User: The target is a nucleotidyltransferase from Campylobacterota, with this sequence: MALEKKISDFQNALERLNEAFVKTKEHQNEEEYSFFRDSTIQRFEFTLEIAWKSIKTFLLEQDGIECRSPKACMRDFFSTGYIDEVGIGELLAMIDDRNLATHTYHEALADEIFEHISVYLVILQNIYNTIHTIATSDK

The starting design is a 93-residue minibinder: DADDLSAEDIVEAFEELAEQAKKDGTKADLFKAYDAFFRAFWERNDDDDDNDDDDDDDDDELTEEYEFMLKVEDLIEEVFAKEQEKKEEKEEQ

Modelled complex:
């Protein structure tokens, strides 16, 4: 099932994002720090891409709703009641950070985005848990 | 243009840079190549929103691209592990 594969990929991406985040915290003030930070940001970009595409497939299968962009999918996830008003605000801010990382790189921006990753991990984990719980209940 | 290279060609380029870094300890070219390649990758993916008729292959492609990135990162981390091994050997002497 297409959703089942997306859920598995999403879980794997979350695990690897957390791994890179932890590794970066362990290597602060070392030559390798910039690589681990940039790896964390790259894994965050992939994880967010997997997340919104998981939401897209989930909403189509559960509610017959088709969304076509990261922000549209997050808004539709909110309007169908799967996240609350605080959650959608955080998701939209997270997408803005991803877009900044894509178009502009410099050390201060990368460090700023990195400092948000722990919050973003919680948010992404909550999305995963919601989709996974409902998808396994509908078996 | 990074989009014109095959995944095999890109892995080979990163393997060559990683082997050079293992030999002489210079990681700058390796990190630069990593950053440049994946920034160009994400810049290209912003154009995906312009294609309304995307099929299910986009999801398989995304997973393959992620696994490719992780493979490149593993090569880079092998360089770090080799350097740490050398440092520990010197400190024990």
């Amino acid at each position: 099932m297409a959703l089942e594969k997306k859920i598995s990929d999403f879980q794997n991406a979350l695990e690897r994002l957390n791994e890179a985040f932890v590794k970066t915290k362990e290597h602060q003030n070392e030559e390798e720090y910039s690589f681990f930070r940039d790896s964390t940001i790259q894994r965050f970009e992939f994880t967010l891409e997997i997340a919104w595409k998981s939401i897209k497939t989930f909403l189509l299968e559960q509610d017959g709703i088709e969304c076509r962009s990261p922000k549209a999918c997050m808004r539709d996830f909110f309007s169908t009641g799967y996240i609350d008003e605080v959650g959608i605000g955080e998701l939209l801010a997270m997408i803005d950070d991803r877009n900044l990382a894509t178009h502009t790189y410099h050390e201060a921006l990368a460090d700023e985005i990195f400092e948000h990753i722990s919050v973003y991990l919680v948010i992404l984990q909550n999305i995963y848990n919601t989709i996974h719980t409902i998808a396994t209940s509908d078996k | 243009d990074a989009d014109d290279l095959s995944a095999e060609d890109i892995v080979e380029a990163f393997e060559e840079l990683a082997e050079q870094a293992k030999k002489d300890g210079t990681k700058a070219d390796l990190f630069k190549a990593y950053d440049a390649f994946f920034r160009a990758f994400w810049e290209r993916n912003d154009d995906d929103d312009d294609n309304d008729d995307d099929d299910d292959d986009d999801d398989d492609e995304l997973t393959e691209e992620y696994e490719f990135m992780l493979k490149v990162e593993d090569l880079i981390e092998e360089v770090f592990a080799k350097e740490q091994e050398k440092k520990e050997e010197k400190e024990e002497q």

What site does it occupy?

Model: It covers a mostly helical surface, where the target's F35 and F46 lie among polar and charged residues such as D38, S39, Q42 and R43. The binder meets it mainly through helices 2 and 3. All structures and outcomes here are computed, with nothing measured in a lab. Each mutant is compared with the template, meaning the best design so far.

User: Binder E73, in helix 3, lies against target F35, hydrogen-bonds to S39 and forms a salt bridge with R43. What does E73D do?

Model: Predicted binding is greatly reduced, and no reliable complex emerges. Aspartate keeps the charge but is one methylene shorter, so it probably cannot reach both polar partners.

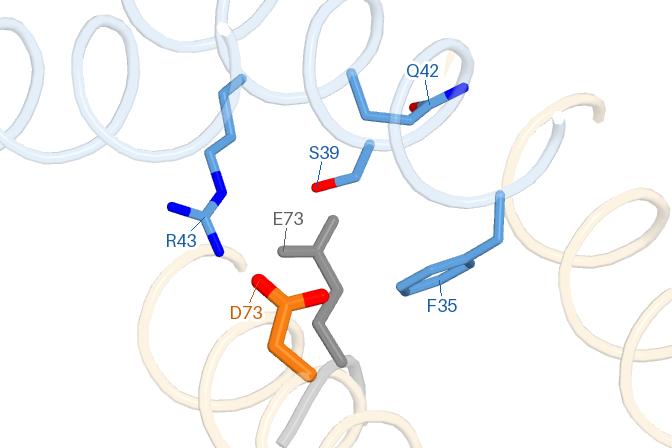
E73D is overlaid on the template's pose, with the old side chain gray, the new one orange, and target F35, S39, Q42 and R43 blue. These views use one predicted model apiece and draw its polar contacts as dashes; some don't hold up in repeat predictions, and the text doesn't count them.

User: What about K27L, in helix 2, where the lysine pairs with target E31?

Model: Predicted binding is essentially unchanged, so the template stays. Leucine only grazes E31, but salt bridges appear elsewhere, including binder D74 to target R16, and may offset the loss.

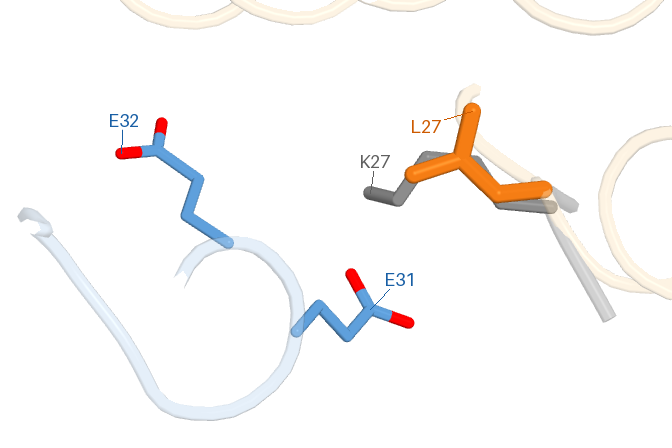
K27L is shown with target E31 and E32.

User: The binder's loop residue E83 sits near target E32, another negative charge. How does E83H fare?

Model: It reduces predicted binding. Histidine finds no lasting partner, and binder Y34 and F41 lose some packing. Removing a repulsion would be expected to help, so the local contacts don't explain this.

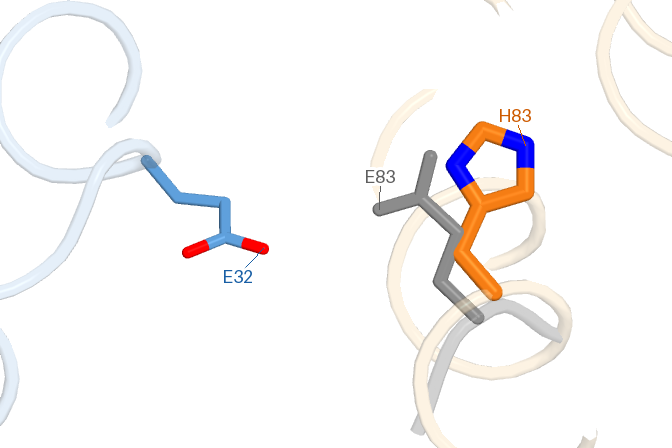
E83H is shown with target E32.

User: I76M changes a helix 3 residue that rests on target F35. What happens?

Model: Predicted binding is reduced. Methionine still touches F35, but binder F31 no longer does, and other helix 2 contacts loosen. The stiffer, branched isoleucine may organize this patch better.

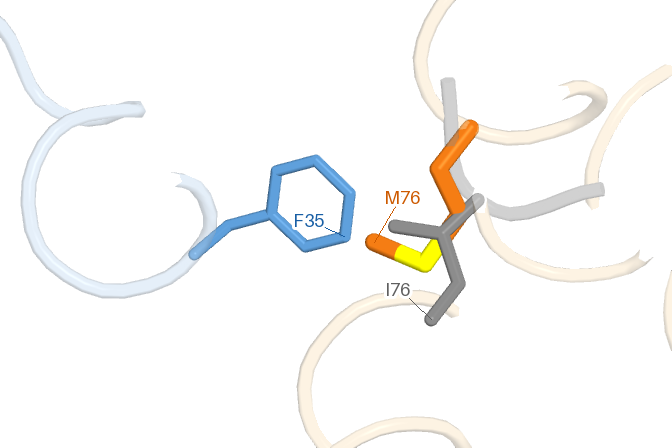
I76M appears beside target F35.

User: And E77P? This helix 3 glutamate forms a salt bridge with target K23 and touches F36.

Model: There is a large reduction in predicted binding, with no dependable placement of the binder. Proline removes the charge and cannot donate a backbone hydrogen bond, so it likely disturbs the helix too.

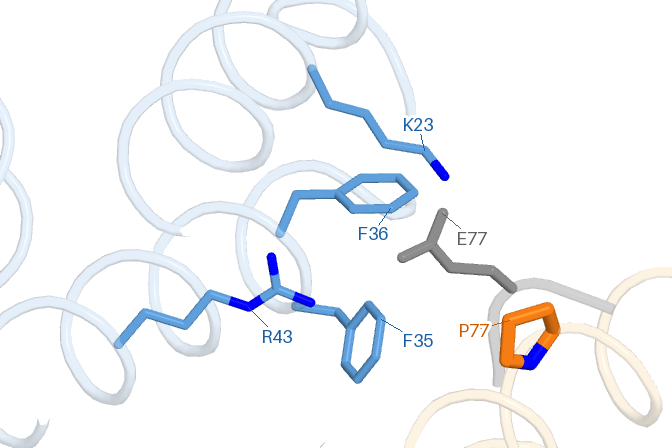
E77P is shown with target K23, F35, F36 and R43.

User: In helix 2, binder D35 lies against the similarly charged target D38. What does D35R give?

Model: Predicted binding is improved, and this mutant becomes the template. Arginine forms a salt bridge with target D38 and a hydrogen bond to S34. Turning repulsion into attraction plausibly outweighs the packing that binder F31 and Y34 lose.

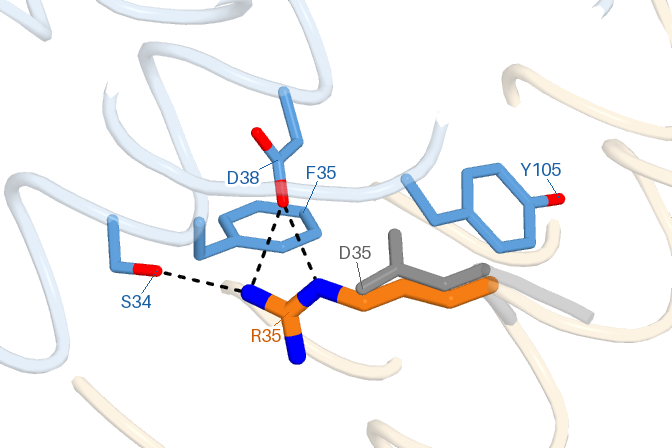
D35R is drawn with target S34, F35, D38 and Y105.

User: On this template, binder K27 still pairs with target E31. What does K27L do here?

Model: This time predicted binding is sharply reduced. Leucine rests against E31 but cannot pair with its charge. The salt bridge disappears on both templates, so that alone cannot explain the difference. Possibly there is less compensation now, since some bridges gained with the earlier K27L are already present.

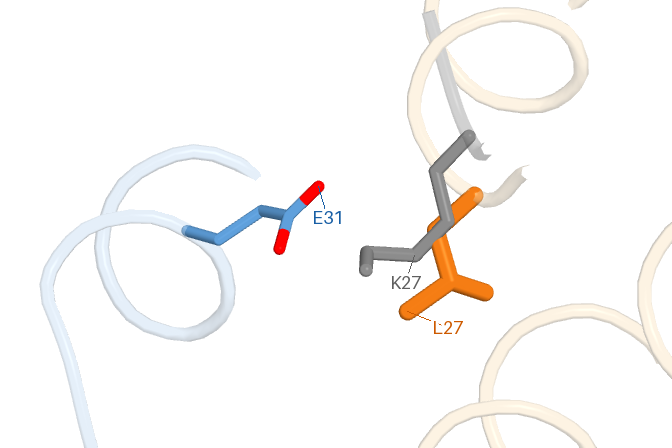
K27L appears beside target E31.

User: What about Y34D, where the helix 2 tyrosine leans on target F35?

Model: The mutation reduces predicted binding. Aspartate still touches F35, but the binder shifts, its R35 loses the hydrogen bond to target S34, and its L62 leaves target E49 and I50. A small acid near target D38 is probably a poor substitute for an aromatic ring.

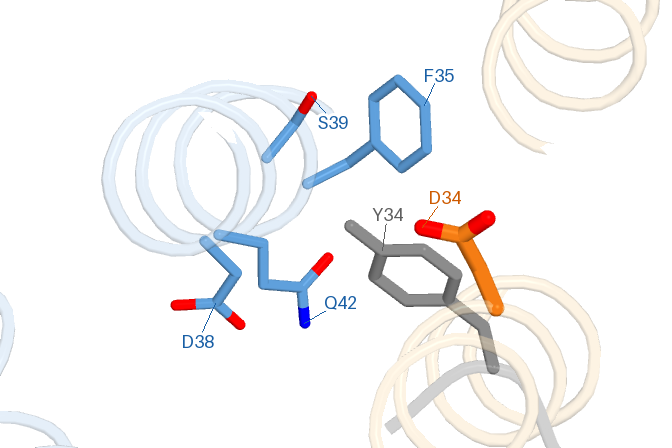
Y34D is shown with target F35, D38, S39 and Q42.

User: Consider D46Q/T63D/Y66N. In helix 2, D46 touches target T102 and hydrogen-bonds to H103. In helix 3, T63 hydrogen-bonds to target D9, while Y66 contacts target A13, R43 and F46.

Model: Predicted binding is greatly reduced, leaving no trustworthy arrangement to inspect. An acid facing target D9 and the loss of a ring against F46 are both plausible causes, but the mutations cannot be judged separately.

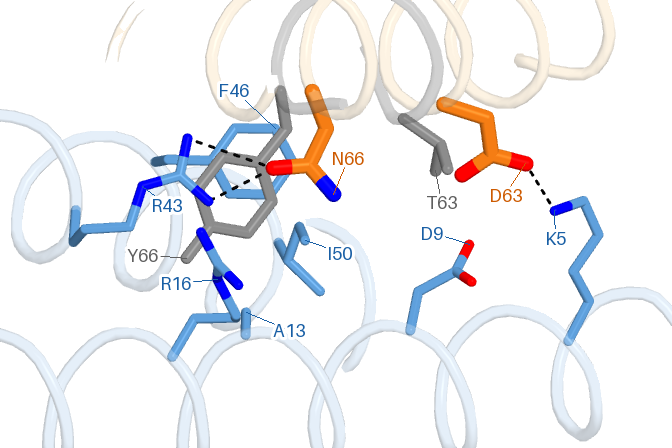
Y66N and T63D are shown with target residues including D9, A13, R43 and F46.

User: How about R35I/F38L/E73W? Binder R35 engages target S34 and D38, binder F38 in helix 2 touches target Q42, and binder E73 holds target S39 and R43.

Model: This combination strongly reduces predicted binding, and the binder's position becomes uncertain. Isoleucine and tryptophan cannot make the old salt bridges, and tryptophan may crowd the site, though no single mutation can be blamed.

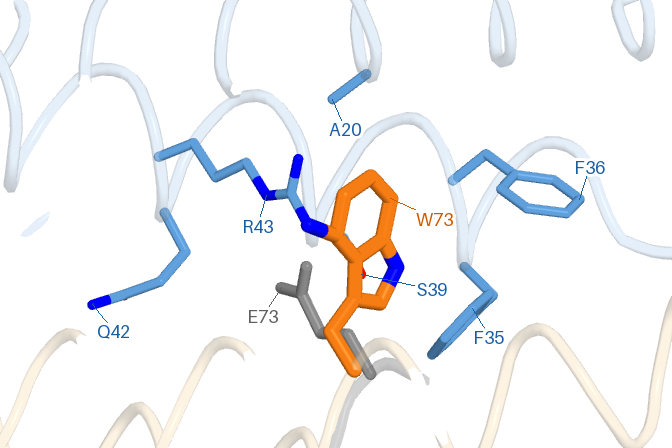
E73W is drawn with target residues including F35, S39, Q42 and R43.

User: What does F38V/Y66F/A81P do? Binder F38 touches target Q42. Binder Y66 lies against target A13, R43 and F46 and hydrogen-bonds to A13's backbone. A81, in a binder loop, has no regular partner.

Model: It improves predicted binding and becomes the template, with D35R retained. Valine still touches target Q42, phenylalanine meets target A13, R16 and F46 without the hydrogen bond, and proline just brushes target E32. Binder F31 regains its contact with target F35, although some other contacts go. The smaller valine might let helix 2 settle differently, but the credit belongs to the set.

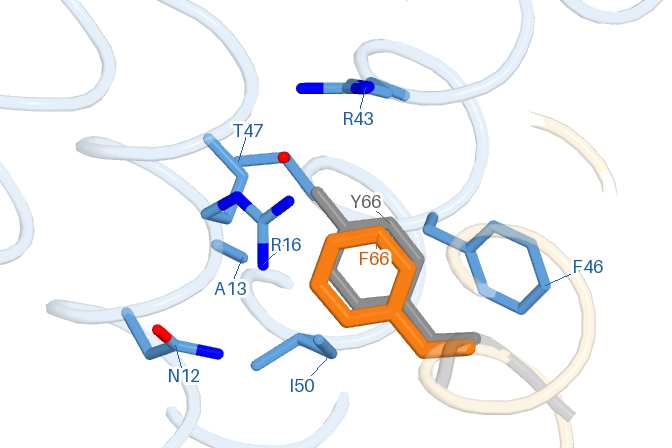
Y66F is shown with target residues including A13, R16, R43 and F46.

User: Binder A28, in helix 2, only skims target E31. What about A28E?

Model: Predicted binding stays about the same, and the mutation is not kept. Glutamate also hardly reaches E31, so its charge can probably point into solvent.

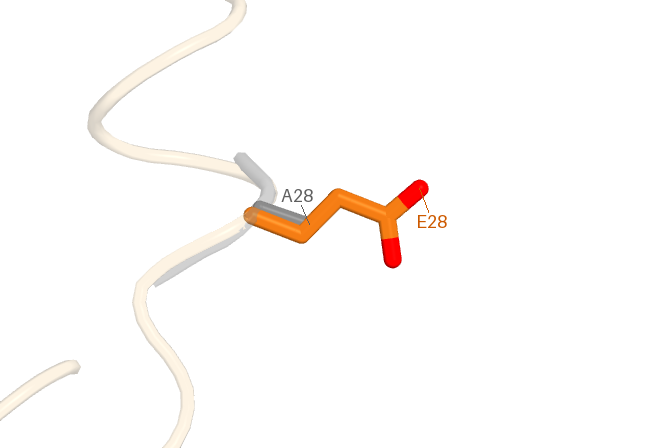
A28E is shown with no target residue close enough to draw.

User: E65A/E73D/I76V lies entirely in helix 3. E65 touches target F46, I76 touches target F35, and E73 now bonds to target S39, Q42 and R43. What is the result?

Model: Predicted binding is severely reduced, without a credible docked structure. All three side chains shrink. E73D is a likely contributor given its effect on the starting design, but this mutant does not isolate it.

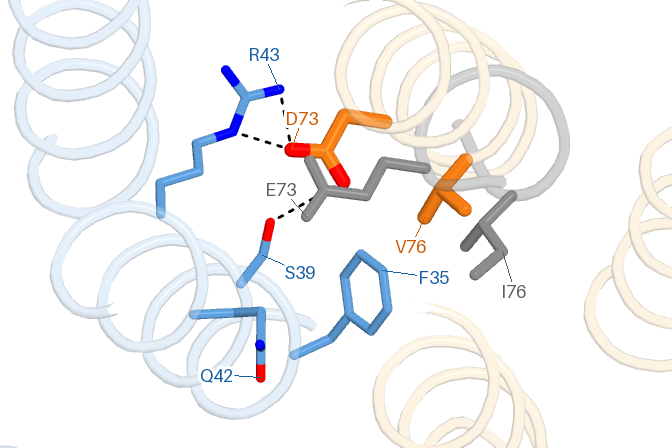
E73D and I76V appear with target F35, S39, Q42 and R43.

User: And D52F/E65Q/E77P? The binder's loop residue D52 has no stable contact here, its E65 rests on target F46, and its E77 meets target K23, F35 and F36.

Model: The reduction in predicted binding is large, and the complex is too uncertain to describe. Proline in helix 3 is the natural suspect from its earlier result, though the other mutations may contribute.

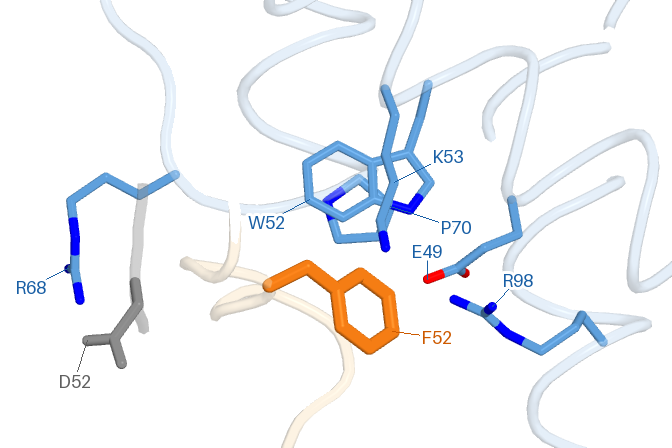
D52F is overlaid on the template's pose near target E49, W52, K53 and R68.

User: What about E73D alone on this template, where the glutamate links target S39, Q42 and R43?

Model: Predicted binding is again greatly reduced, with no well-defined complex. Shortening this side chain is enough on both templates, which suggests that the site needs glutamate's reach.

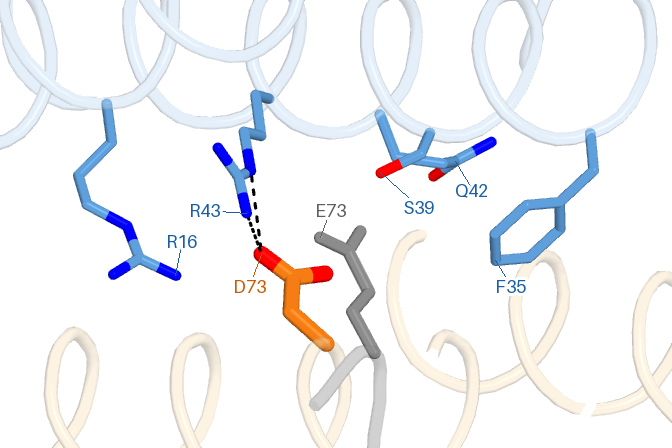
E73D is shown with target R16, F35, S39, Q42 and R43.

User: K87R alters a binder loop residue with no consistent target contact. Does it matter?

Model: It leaves predicted binding effectively unchanged and is not carried forward. Arginine finds no steady partner either, as seems reasonable for a swap that preserves charge outside the interface.

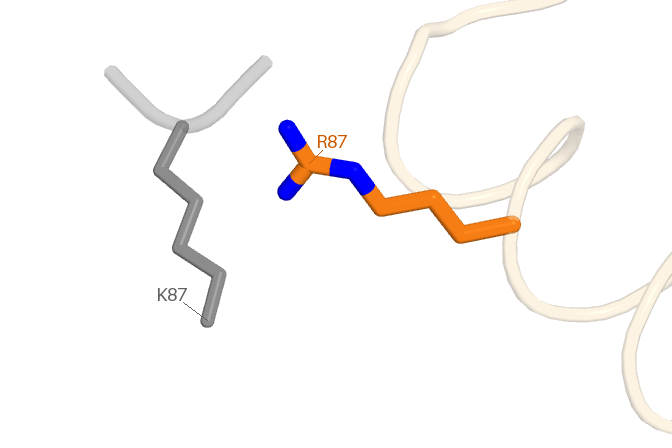
K87R is shown with the old binder overlaid on the new pose and no target residue in range.

User: What happens with N51M/E77Q/E83L? In the binder's loops, N51 grazes target R68 and E83 now lacks a partner. Binder E77 pairs with target K23 and touches F35 and F36.

Model: Predicted binding is heavily reduced. Methionine only skims target E49, W52 and R68, and leucine makes no lasting contact. Glutamine keeps the packing but trades the salt bridge to K23 for a hydrogen bond, while binder F31 and Y34 lose contacts. The missing charge at binder position 77 may matter, but so may position 83, given the E83H result.

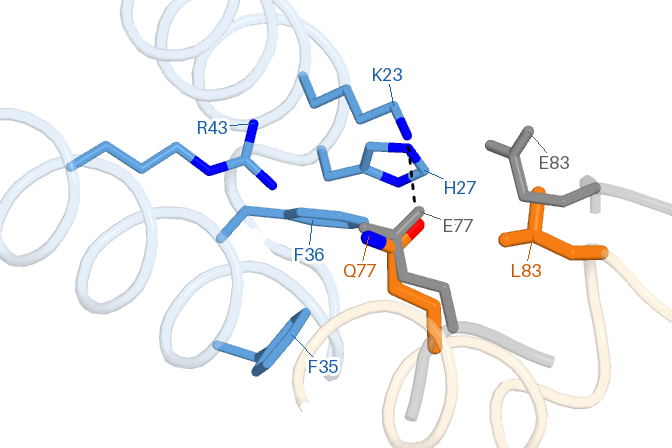
E77Q and E83L are drawn with target K23, H27, F35, F36 and R43.

User: Binder D55 lies in a loop without a regular target partner. What does D55E do?

Model: Predicted binding is much the same, so the template stands. Glutamate makes no persistent contact either, so the extra length presumably has little to act on.

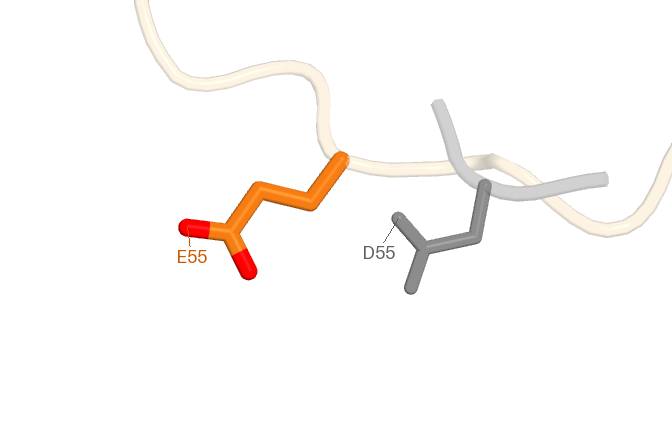
D55E is shown with the old binder overlaid on the new pose and no target residue nearby.

User: Which design is best overall?

Model: The one carrying D35R/F38V/Y66F/A81P. Its predicted binding is greatly improved over the start, and its interface is modelled with confidence. Its sequence is: DADDLSAEDIVEAFEELAEQAKKDGTKADLFKAYRAFVRAFWERNDDDDDNDDDDDDDDDELTEEFEFMLKVEDLIEEVFPKEQEKKEEKEEQ

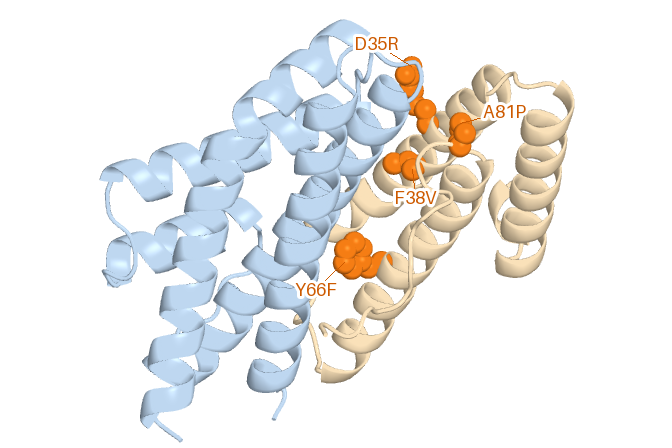
The whole final complex shows the target in pale blue and the binder in pale orange, with side chains that differ from the start as orange spheres.

User: What does this target want from a binder?

Model: The predictions favor well-placed charges around two aromatic patches. The clearest preferences are glutamate at binder position 73, reaching target S39, Q42 and R43, and arginine over aspartate at 35, pairing with target D38 and, in the final design, E107. They also support keeping binder K27 opposite target E31 and, less cleanly, binder E77 opposite target K23.

Target F35 is covered by binder F31, Y34, I76 and F80, with tyrosine favored over aspartate at 34 and isoleucine over methionine at 76. Target F46 is surrounded by binder F41, W42, L62, F66 and M69, which suggests a need for large nonpolar side chains, though most of these are untested. Binder V38, F66 and P81 are supported only as a group.

The predictions argue against shortening E73, putting proline at 77 in helix 3, or facing target D38 with an acid. Conservative swaps at binder loop positions 55 and 87 make little difference, but E83H shows that the periphery can count, and K27L shows that a mutation tolerated on one template can be costly on another.